One phenylalanine on the target meets an isoleucine, an alanine and another phenylalanine from the starting binder. It sits in a largely helical site on a TetR-like C-terminal domain-containing protein from Paenibacillus alginolyticus. The binder is a 69-residue minibinder with two helices.

Target: MLDKCIEDHLNQMILSCKFSKSYQKKITDLDEAMESLKALFVFIEDHFSFFSSMISKQKTSIFREGMLKIIKKAIQKQIDMQGINQNMDKELIINYTASAFVGTVEWWILNQMPHSPQTMAEQLADLFKRNNIFDSTKPAVKTKLP

Starting binder: SSSSAEEILEFASALVKDVKEEIEELARDSGLSEEEREILLGFAAAFAAALLPLSHATFFRFFLRRRRR

A model of the two together, with the target as the first chain:
């Protein structure tokens, strides 16, 4: 079975992408997300010829669909429909999130990585921060009464 | 041990096992070598490593579950 060989490569890739445990120092949630995004983009950059080749082939839709399946599976394992997702459609959340990410990575690769992994991580983290702030949906009244 | 690194390894390992069929299908349809298949598995692991911290970030709570806490 390839599982054991894959697990060994997986362990080394995770250590490479996430570093060692020593980098887990107290940092903001945004800083940690940014570091994780950077490691992901470094992985893609390290294998750019592969990803670029797959996206540029005549079967671009096949590769994109395969990547979407993988990413949706990951989100599915992490998503919890309790709390903030309680009244939302699960499939809608998964498809929205996966499509946005795949589209962003596709754009980055097709344009020959116009930004470094660090810049991609910083700007995506900032973009996610803006989307998570509902201040623009608040009424004109801005109260801070406990 | 630390919940961060160990949690990521556990999640990434589980994801790789769960997406094995999808990766094999993609590899067949795209004619990938074994080395190229390993790149896809590595991508799955790298994505999992990014997803857990993202799921814990405040701005992501509307779309992803924070595991607990």
């Amino acid at each position: 079975m390839l599982d054991k060989c894959i697990e060994d490569h997986l362990n080394q890739m995770i250590l490479s992408c996430k570093f060692s445990k020593s980098y887990q120092k107290k940092i903001t949630d945004l800083d940690e997300a940014m570091e994780s995004l950077k490691a992901l983009f470094v992985f893609i950059e390290d294998h750019f010829s592969f990803f670029s080749s797959m996206i540029s082939k005549q079967k671009t839709s096949i590769f994109r669909e395969g990547m979407l399946k993988i990413i949706k599976k990951a989100i599915q394992k992490q998503i919890d429909m309790q709390g903030i997702n309680q009244n939302m459609d699960k499939e809608l959340i998964i498809n929205y999130t996966a499509s946005a990410f795949v589209g962003t990575v596709e754009w980055w690769i097709l344009n020959q990585m116009p930004h470094s992994p660090q810049t991609m991580a910083e700007q995506l983290a900032d973009l996610f921060k803006r989307n998570n702030i509902f201040d623009s949906t608040k009424p004109a009244v801005k109260t801070k009464l406990p | 041990s630390s919940s961060s690194a160990e949690e990521i390894l556990e999640f990434a390992s589980a994801l790789v096992k769960d997406v094995k069929e999808e990766i094999e299908e993609l590899a067949r349809d795209s004619g990938l070598s074994e080395e190229e298949r390993e790149i896809l598995l590595g991508f799955a692991a790298a994505f999992a490593a990014a997803l857990l911290p993202l799921s814990h970030a405040t701005f992501f709570r509307f779309f992803l579950r924070r595991r607990r806490r």

All structures and outcomes here are computed, and none has been measured. Each step mutates the parent, meaning the best binder so far, and is judged against it.

## Step 1

Q: Could you tell me whether Ser30Leu improves predicted affinity?

A: Yes, it improves. Near the end of the first helix, serine only grazes the target, whereas leucine rests against target Lys59, Ile62 and Phe63 in a shifted pose. The larger nonpolar side chain probably covers this greasy patch better. This becomes the parent.

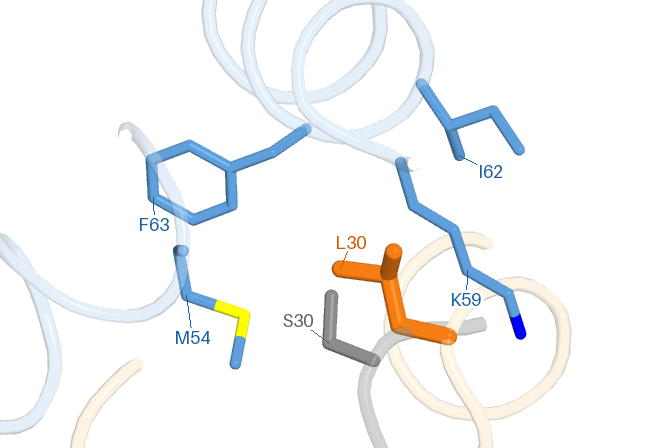
Ser30Leu beside target Lys59, Ile62 and Phe63, with the old side chain gray, the new one orange and target residues blue. In every panel, a dashed line is a polar contact in that particular model; the text goes by what most predictions agree on, which may be fewer bonds.

## Step 2

Q: True or false: Leu40Gly is predicted to bind less tightly than the parent.

A: True. This second-helix leucine lies against target Phe50, and glycine has no side chain to replace that contact. Glycine may also loosen the helix. The parent stays.

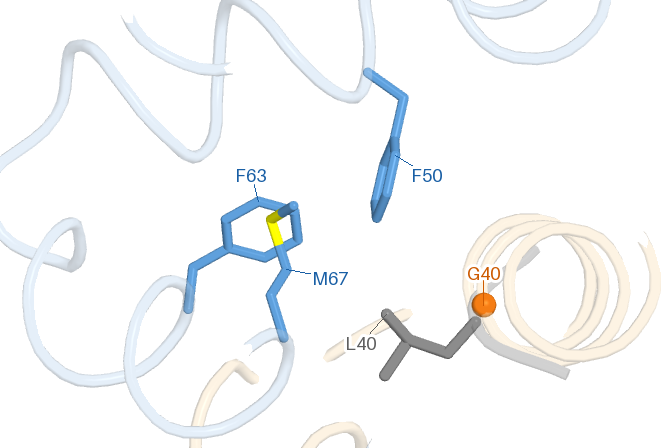
Leu40Gly with target Phe50, Phe63 and Met67.

## Step 3

Q: Up, down or flat: predicted binding after Leu32Tyr + Phe43Val + Phe59Trp + Phe62Leu?

A: Far down, and the binder cannot be placed reliably. In the parent, binder Phe43 nestles among target Leu40, Phe43, Ile44, Phe51, Met67, Ile71 and Phe101. Valine plausibly underfills that pocket, though the other mutations may share the blame.

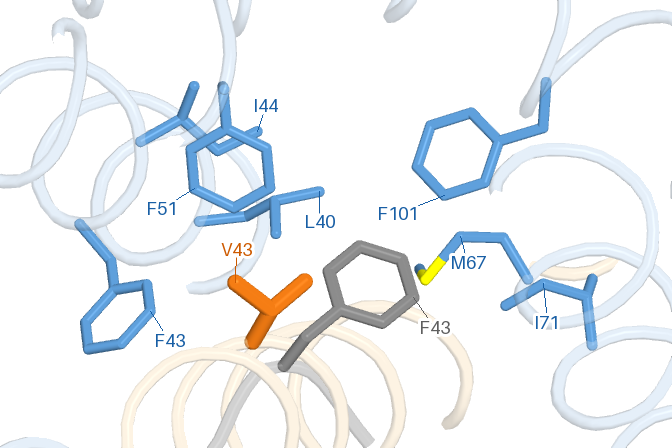
Phe43Val amid target Leu40, Phe43, Phe51, Met67 and Ile71.

## Step 4

Q: Phe47Leu + Pro53Arg + Phe59Arg + Arg61Glu: keep or toss, on predicted binding?

A: Either, since it hardly changes, so the parent stays. Binder Leu47 retains target Ile71 and Ala74 but loses Leu40 and Phe101. Binder Arg53 gains a salt bridge to target Glu32, while positions 59 and 61 let go of target Phe128 and Ser136. Gains and losses may cancel.

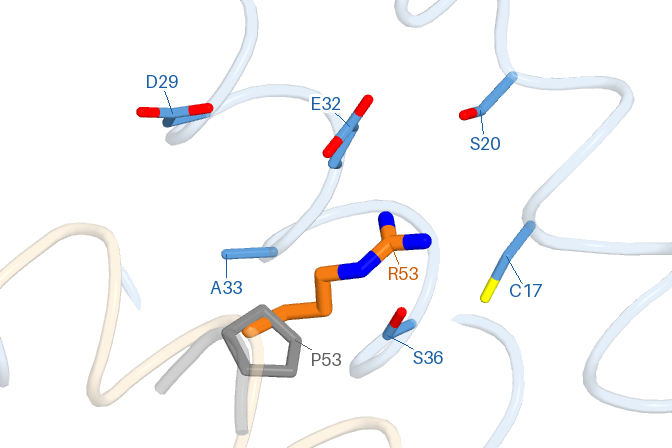
Pro53Arg near target Glu32, Ala33 and Ser36.

## Step 5

Q: Does Gly42Glu + Phe59Gln improve predicted affinity?

A: Yes. Binder Glu42 hydrogen-bonds to target His9 and leans on target Phe43, which glycine only brushed. Binder Gln59 gives up target Phe128 as the pose moves. Replacing a mid-helix glycine may also steady the binder, but neither mutation is tested alone. Both carry forward.

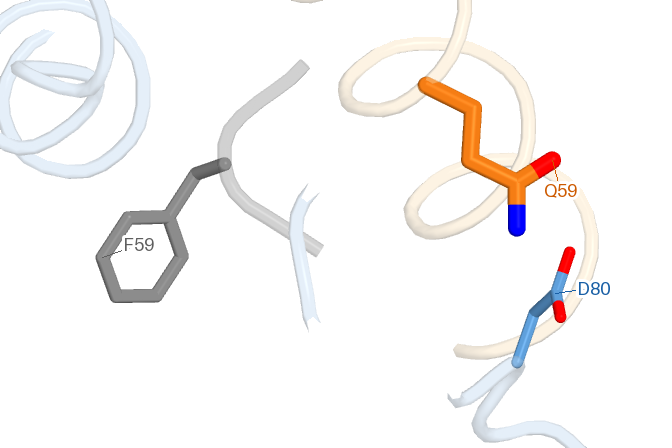
Phe59Gln near target Asp80, with the old binder laid onto the new pose.

## Step 6

Q: True or false: Glu25Arg is predicted to bind less tightly than the parent.

A: False; binding is roughly equal. Neither side chain makes lasting contact with the target, which may explain why the charge reversal is tolerated, even though binder Glu22 loses its salt bridge to target Lys73. The parent stays.

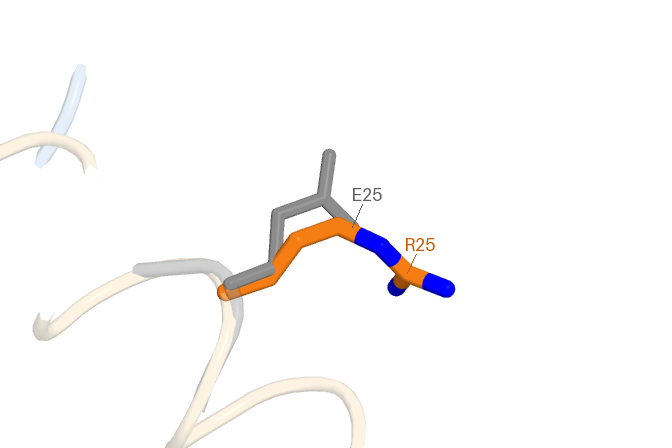
Glu25Arg, with no target residue close enough to draw.

## Step 7

Q: Up, down or flat: predicted binding after Ser2Lys + Val16Tyr?

A: Down. Binder Lys2 stays clear of the target, while Tyr16 keeps valine's contact with target Ile6 and adds a hydrogen bond to target Asp3. Binder Leu52 leaves target Gln78, but the contacts offer no clear explanation. The pair is dropped.

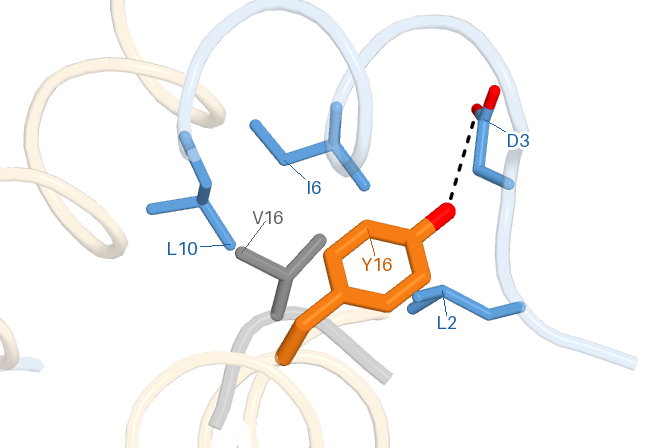
Val16Tyr with target Asp3 and Ile6.

## Step 8

Q: Glu22Gln + Asp29Tyr + Pro53His + Arg68Gln: keep or toss, on predicted binding?

A: Toss; it worsens greatly. Neutral Gln22 loses the binder's salt bridge to target Lys73, and Tyr29 trades a backbone hydrogen bond with target Lys59 for contact with target Ile62. Binder His53 gains a hydrogen bond to target Ser36, and position 68 remains unengaged. Removing acids beside target lysines may contribute, although step 6 loses the same bridge harmlessly.

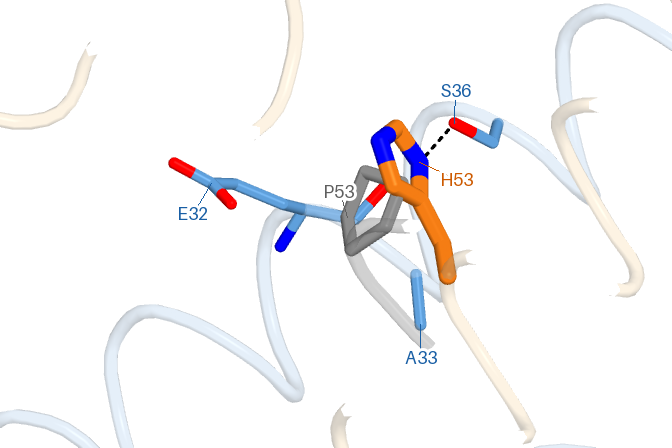
Pro53His with target Glu32, Ala33 and Ser36.

## Step 9

Q: Would you tell me whether Ala5Glu + Asp18Trp improves predicted affinity?

A: No, it drops sharply. Binder Asp18 makes a salt bridge with target Lys77 and a backbone hydrogen bond with target Lys73, whereas tryptophan merely rests against the latter. Binder Glu5 finds no partner, so the lost polar pairing is the likelier cause. The parent stays.

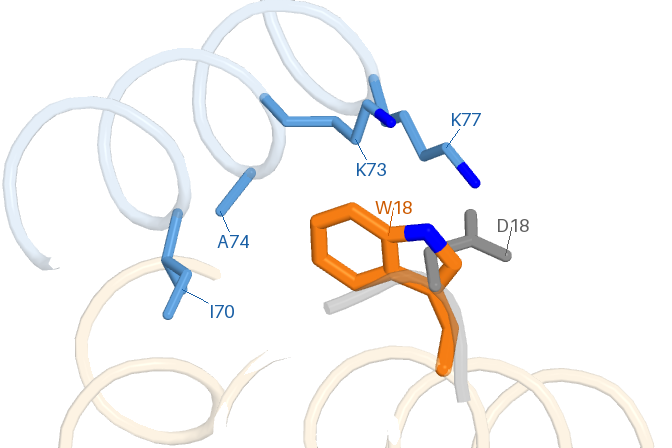
Asp18Trp beside target Lys73 and Lys77.

## Step 10

Q: True or false: Glu36Lys + Ala45Val + Leu51Lys + Arg65His is predicted to bind less tightly than the parent.

A: True, by a wide margin. Binder Leu51 fits against target Ala74, Ile75 and Gln78, while lysine only skims Gln78. A charge probably suits this mostly nonpolar spot poorly. Binder Lys36 keeps target Phe50, Val45 adds target Met13, and His65 makes no stable contact. None is kept.

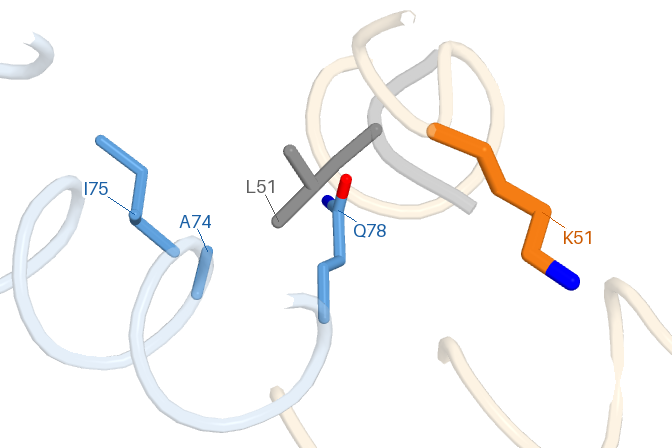
Leu51Lys with target Ala74, Ile75 and Gln78.

## Step 11

Q: Up, down or flat: predicted binding after Ala49Lys + Ser55Ala + Thr58Leu + Phe62Ala?

A: Up. Where threonine hardly reached the target, binder Leu58 meets target Leu30, Phe128 and Lys129 and makes a backbone hydrogen bond to target Asn132. Binder Ala55 swaps a hydrogen bond with target Gln78 for contact with Phe134, and binder Ala62 moves from target Ile84 to Asp135. Position 49 loses its backbone bond to target Ser36. The new nonpolar contacts may outweigh the losses, though credit belongs to the whole set, which becomes the parent.

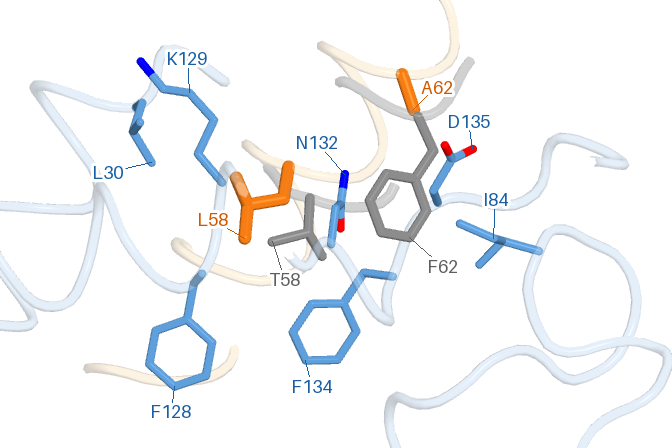
Thr58Leu + Phe62Ala near target Leu30, Phe128, Lys129, Asn132 and Asp135.

## Step 12

Q: Leu15Ile + Val16Met + Ala57Leu + Arg66Pro: keep or toss, on predicted binding?

A: Toss; it worsens. Binder Leu57 adds target Ala125, Phe128 and Lys129, and binder Met16 moves from target Glu7 to Ile6 and Leu10. However, binder Ile15 loses target Lys73, Pro66 loses target Thr137, and binder Phe11 slips off target Ala74 and Lys77. Those losses may outweigh the added contact.

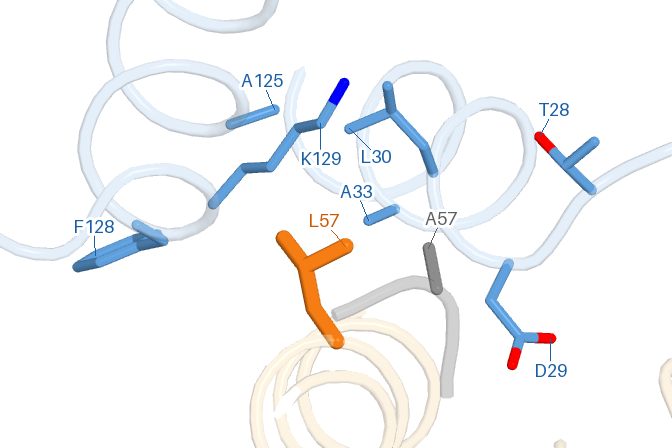
Ala57Leu near target Leu30, Ala125, Phe128 and Lys129.

## Step 13

Q: Does Ala44Leu improve predicted affinity?

A: No, it falls steeply. Both side chains only graze target Ile70, yet binder Glu6, Leu9 and Phe11 each lose contact with part of the target. Perhaps the extra bulk disturbs how the first helix sits against the second. Alanine stays.

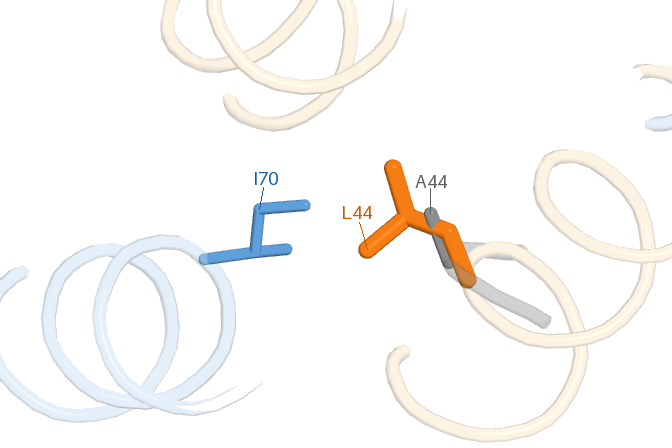
Ala44Leu near target Ile70.

## Step 14

Q: True or false: Phe60Arg is predicted to bind less tightly than the parent.

A: False; binding is about the same. Both side chains touch Thr28 on a target loop, so this edge position seems not to need an aromatic ring. The parent stays.

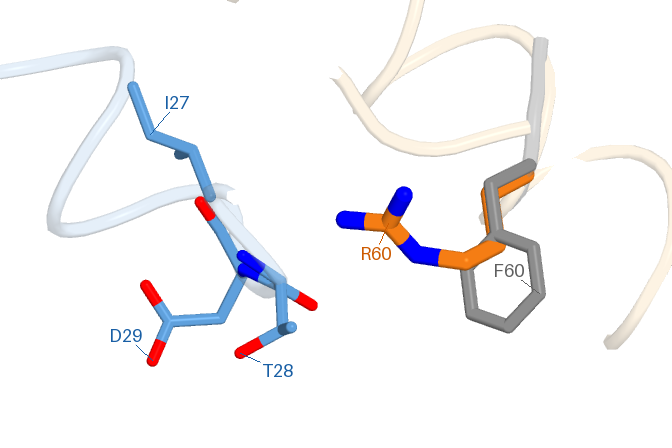
Phe60Arg beside target Thr28.

## Step 15

Q: Up, down or flat: predicted binding after Phe11Trp + Leu15Ser + Ala46Asp + Ala57Val?

A: Far down. Binder Trp11 keeps target Gln78 but loses Ala74 and Lys77, and binder Ser15 loses target Lys73 and Ala74. Binder Asp46 puts a charge against nonpolar target Leu40 and Phe43, which is likely costly. Binder Val57 shifts from target Leu30 to Asp29 and Phe128. No single cause is isolated, and the set is dropped.

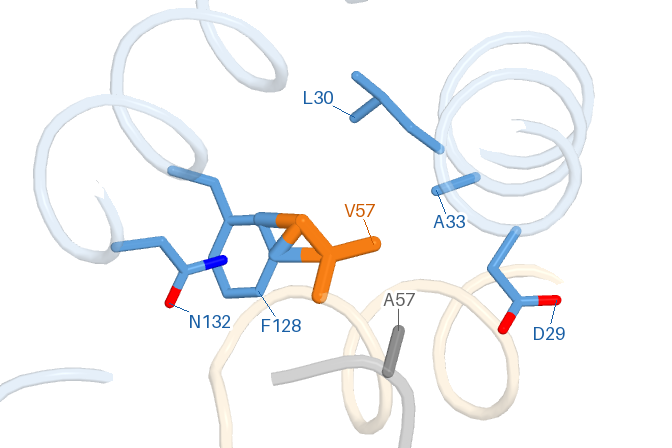
Ala57Val near target Asp29, Leu30 and Phe128, with the old binder laid onto the new pose.

## Step 16

Q: Phe47Met + Ala50Gly: keep or toss, on predicted binding?

A: Toss; it is much weaker. Binder Met47 keeps target Ile71 and gains Ile70, but loses Ala74 and Phe101. Binder Gly50 gives up alanine's fit against target Leu37 and Leu40. Together they probably leave the central surface underfilled, and glycine may weaken the helix.

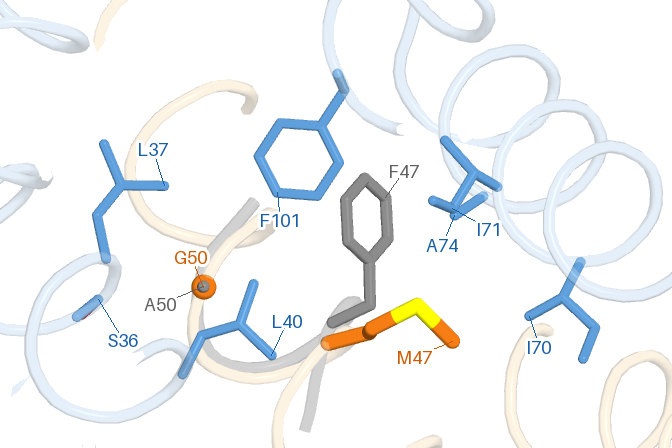
Phe47Met + Ala50Gly with target Leu37, Leu40, Ile71, Ala74 and Phe101.

## Step 17

Q: Could you tell me whether Phe11Asn improves predicted affinity?

A: No, it drops heavily. The ring spans target Ala74, Lys77 and Gln78, while small, polar asparagine holds none of them and the pose shifts. This lone mutation suggests that the ring anchors the first helix. It stays phenylalanine.

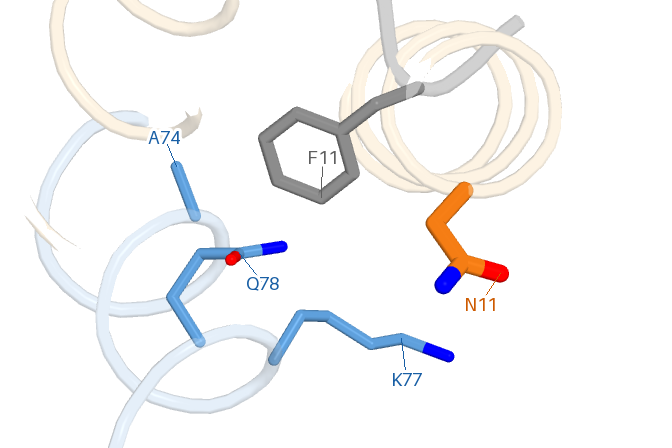
Phe11Asn with target Ala74, Lys77 and Gln78.

## Step 18

Q: True or false: Ala12Met + Lys17Ala + Glu38Arg + Phe47Leu is predicted to bind less tightly than the parent.

A: True, far less tightly. Binder Arg38 loses glutamate's contact with target Cys5 and its hydrogen bond to the backbone of target Ile6. Binder Leu47 retains only target Ile71, binder Met12 moves from target Leu10 to Ile14, and position 17 loses little. Step 4 includes Phe47Leu without a net loss, so it cannot simply take the blame. The parent stays.

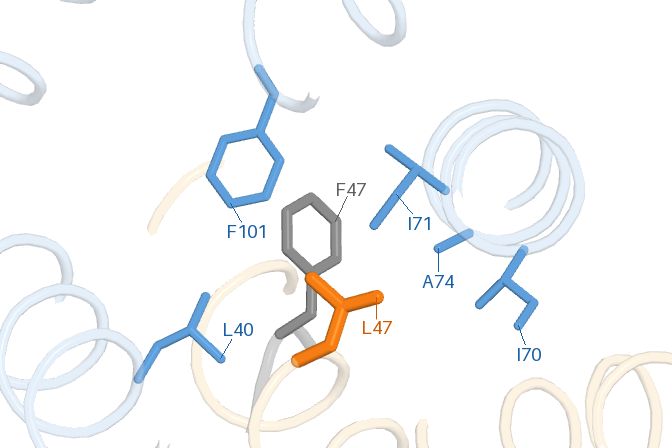
Phe47Leu with target Ile71, Ala74 and Phe101.

## Step 19

Q: Up, down or flat: predicted binding after Phe11Asn + Phe63Tyr?

A: Down. Binder Asn11 again gives up the ring's contacts, only brushing target Gln78. Binder position 63 has no lasting target contact before or after, so the contacts do not explain why this drop is milder than in step 17. The pair is dropped.

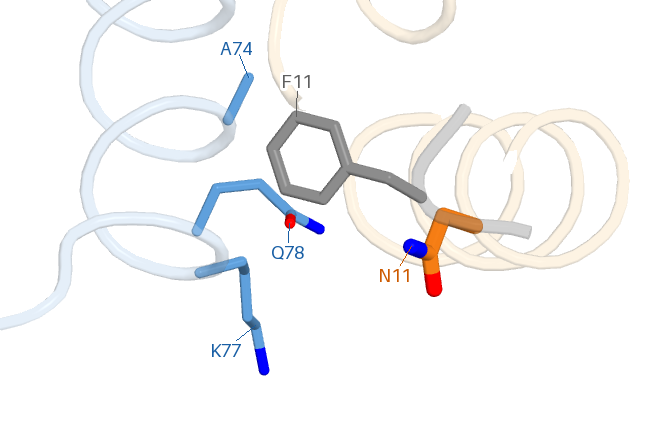
Phe11Asn near target Ala74, Lys77 and Gln78.

## What the predictions favor

The best design comes from step 11 and carries Ser30Leu + Gly42Glu + Ala49Lys + Ser55Ala + Thr58Leu + Phe59Gln + Phe62Ala. Its modelled interface is confident, and its predicted binding is far better than the starting binder's.

Final binder: SSSSAEEILEFASALVKDVKEEIEELARDLGLSEEEREILLEFAAAFAKALLPLAHALQFRAFLRRRRR

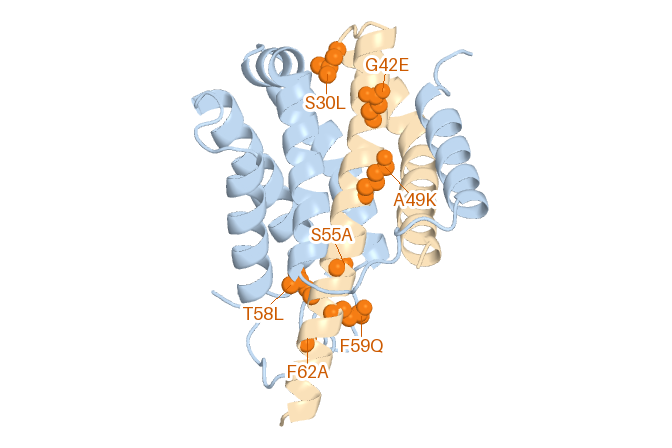
The final complex, with the target pale blue, the binder pale orange and side chains that differ from the start as orange spheres.

The predictions favor a long nonpolar face. Single mutations give the firmest support: the binder does best with phenylalanine at 11 against target Ala74, Lys77 and Gln78, leucine at 30 against target Ile62 and Phe63, leucine at 40 against target Phe50, and a small residue at 44.

Grouped mutations suggest, less firmly, a core of binder Phe43, Phe47, Ala46, Ala50 and Leu51, extended by binder Leu58 toward target Phe128. Around the rim they favor acids: binder Asp18 for target Lys77, and binder Glu38 for the backbone of target Ile6. Binder positions 25 and 60 tolerate arginine.

Avoid glycine in the second helix's contact face, charges against the nonpolar core, extra bulk at binder position 44 and a small polar residue at binder position 11.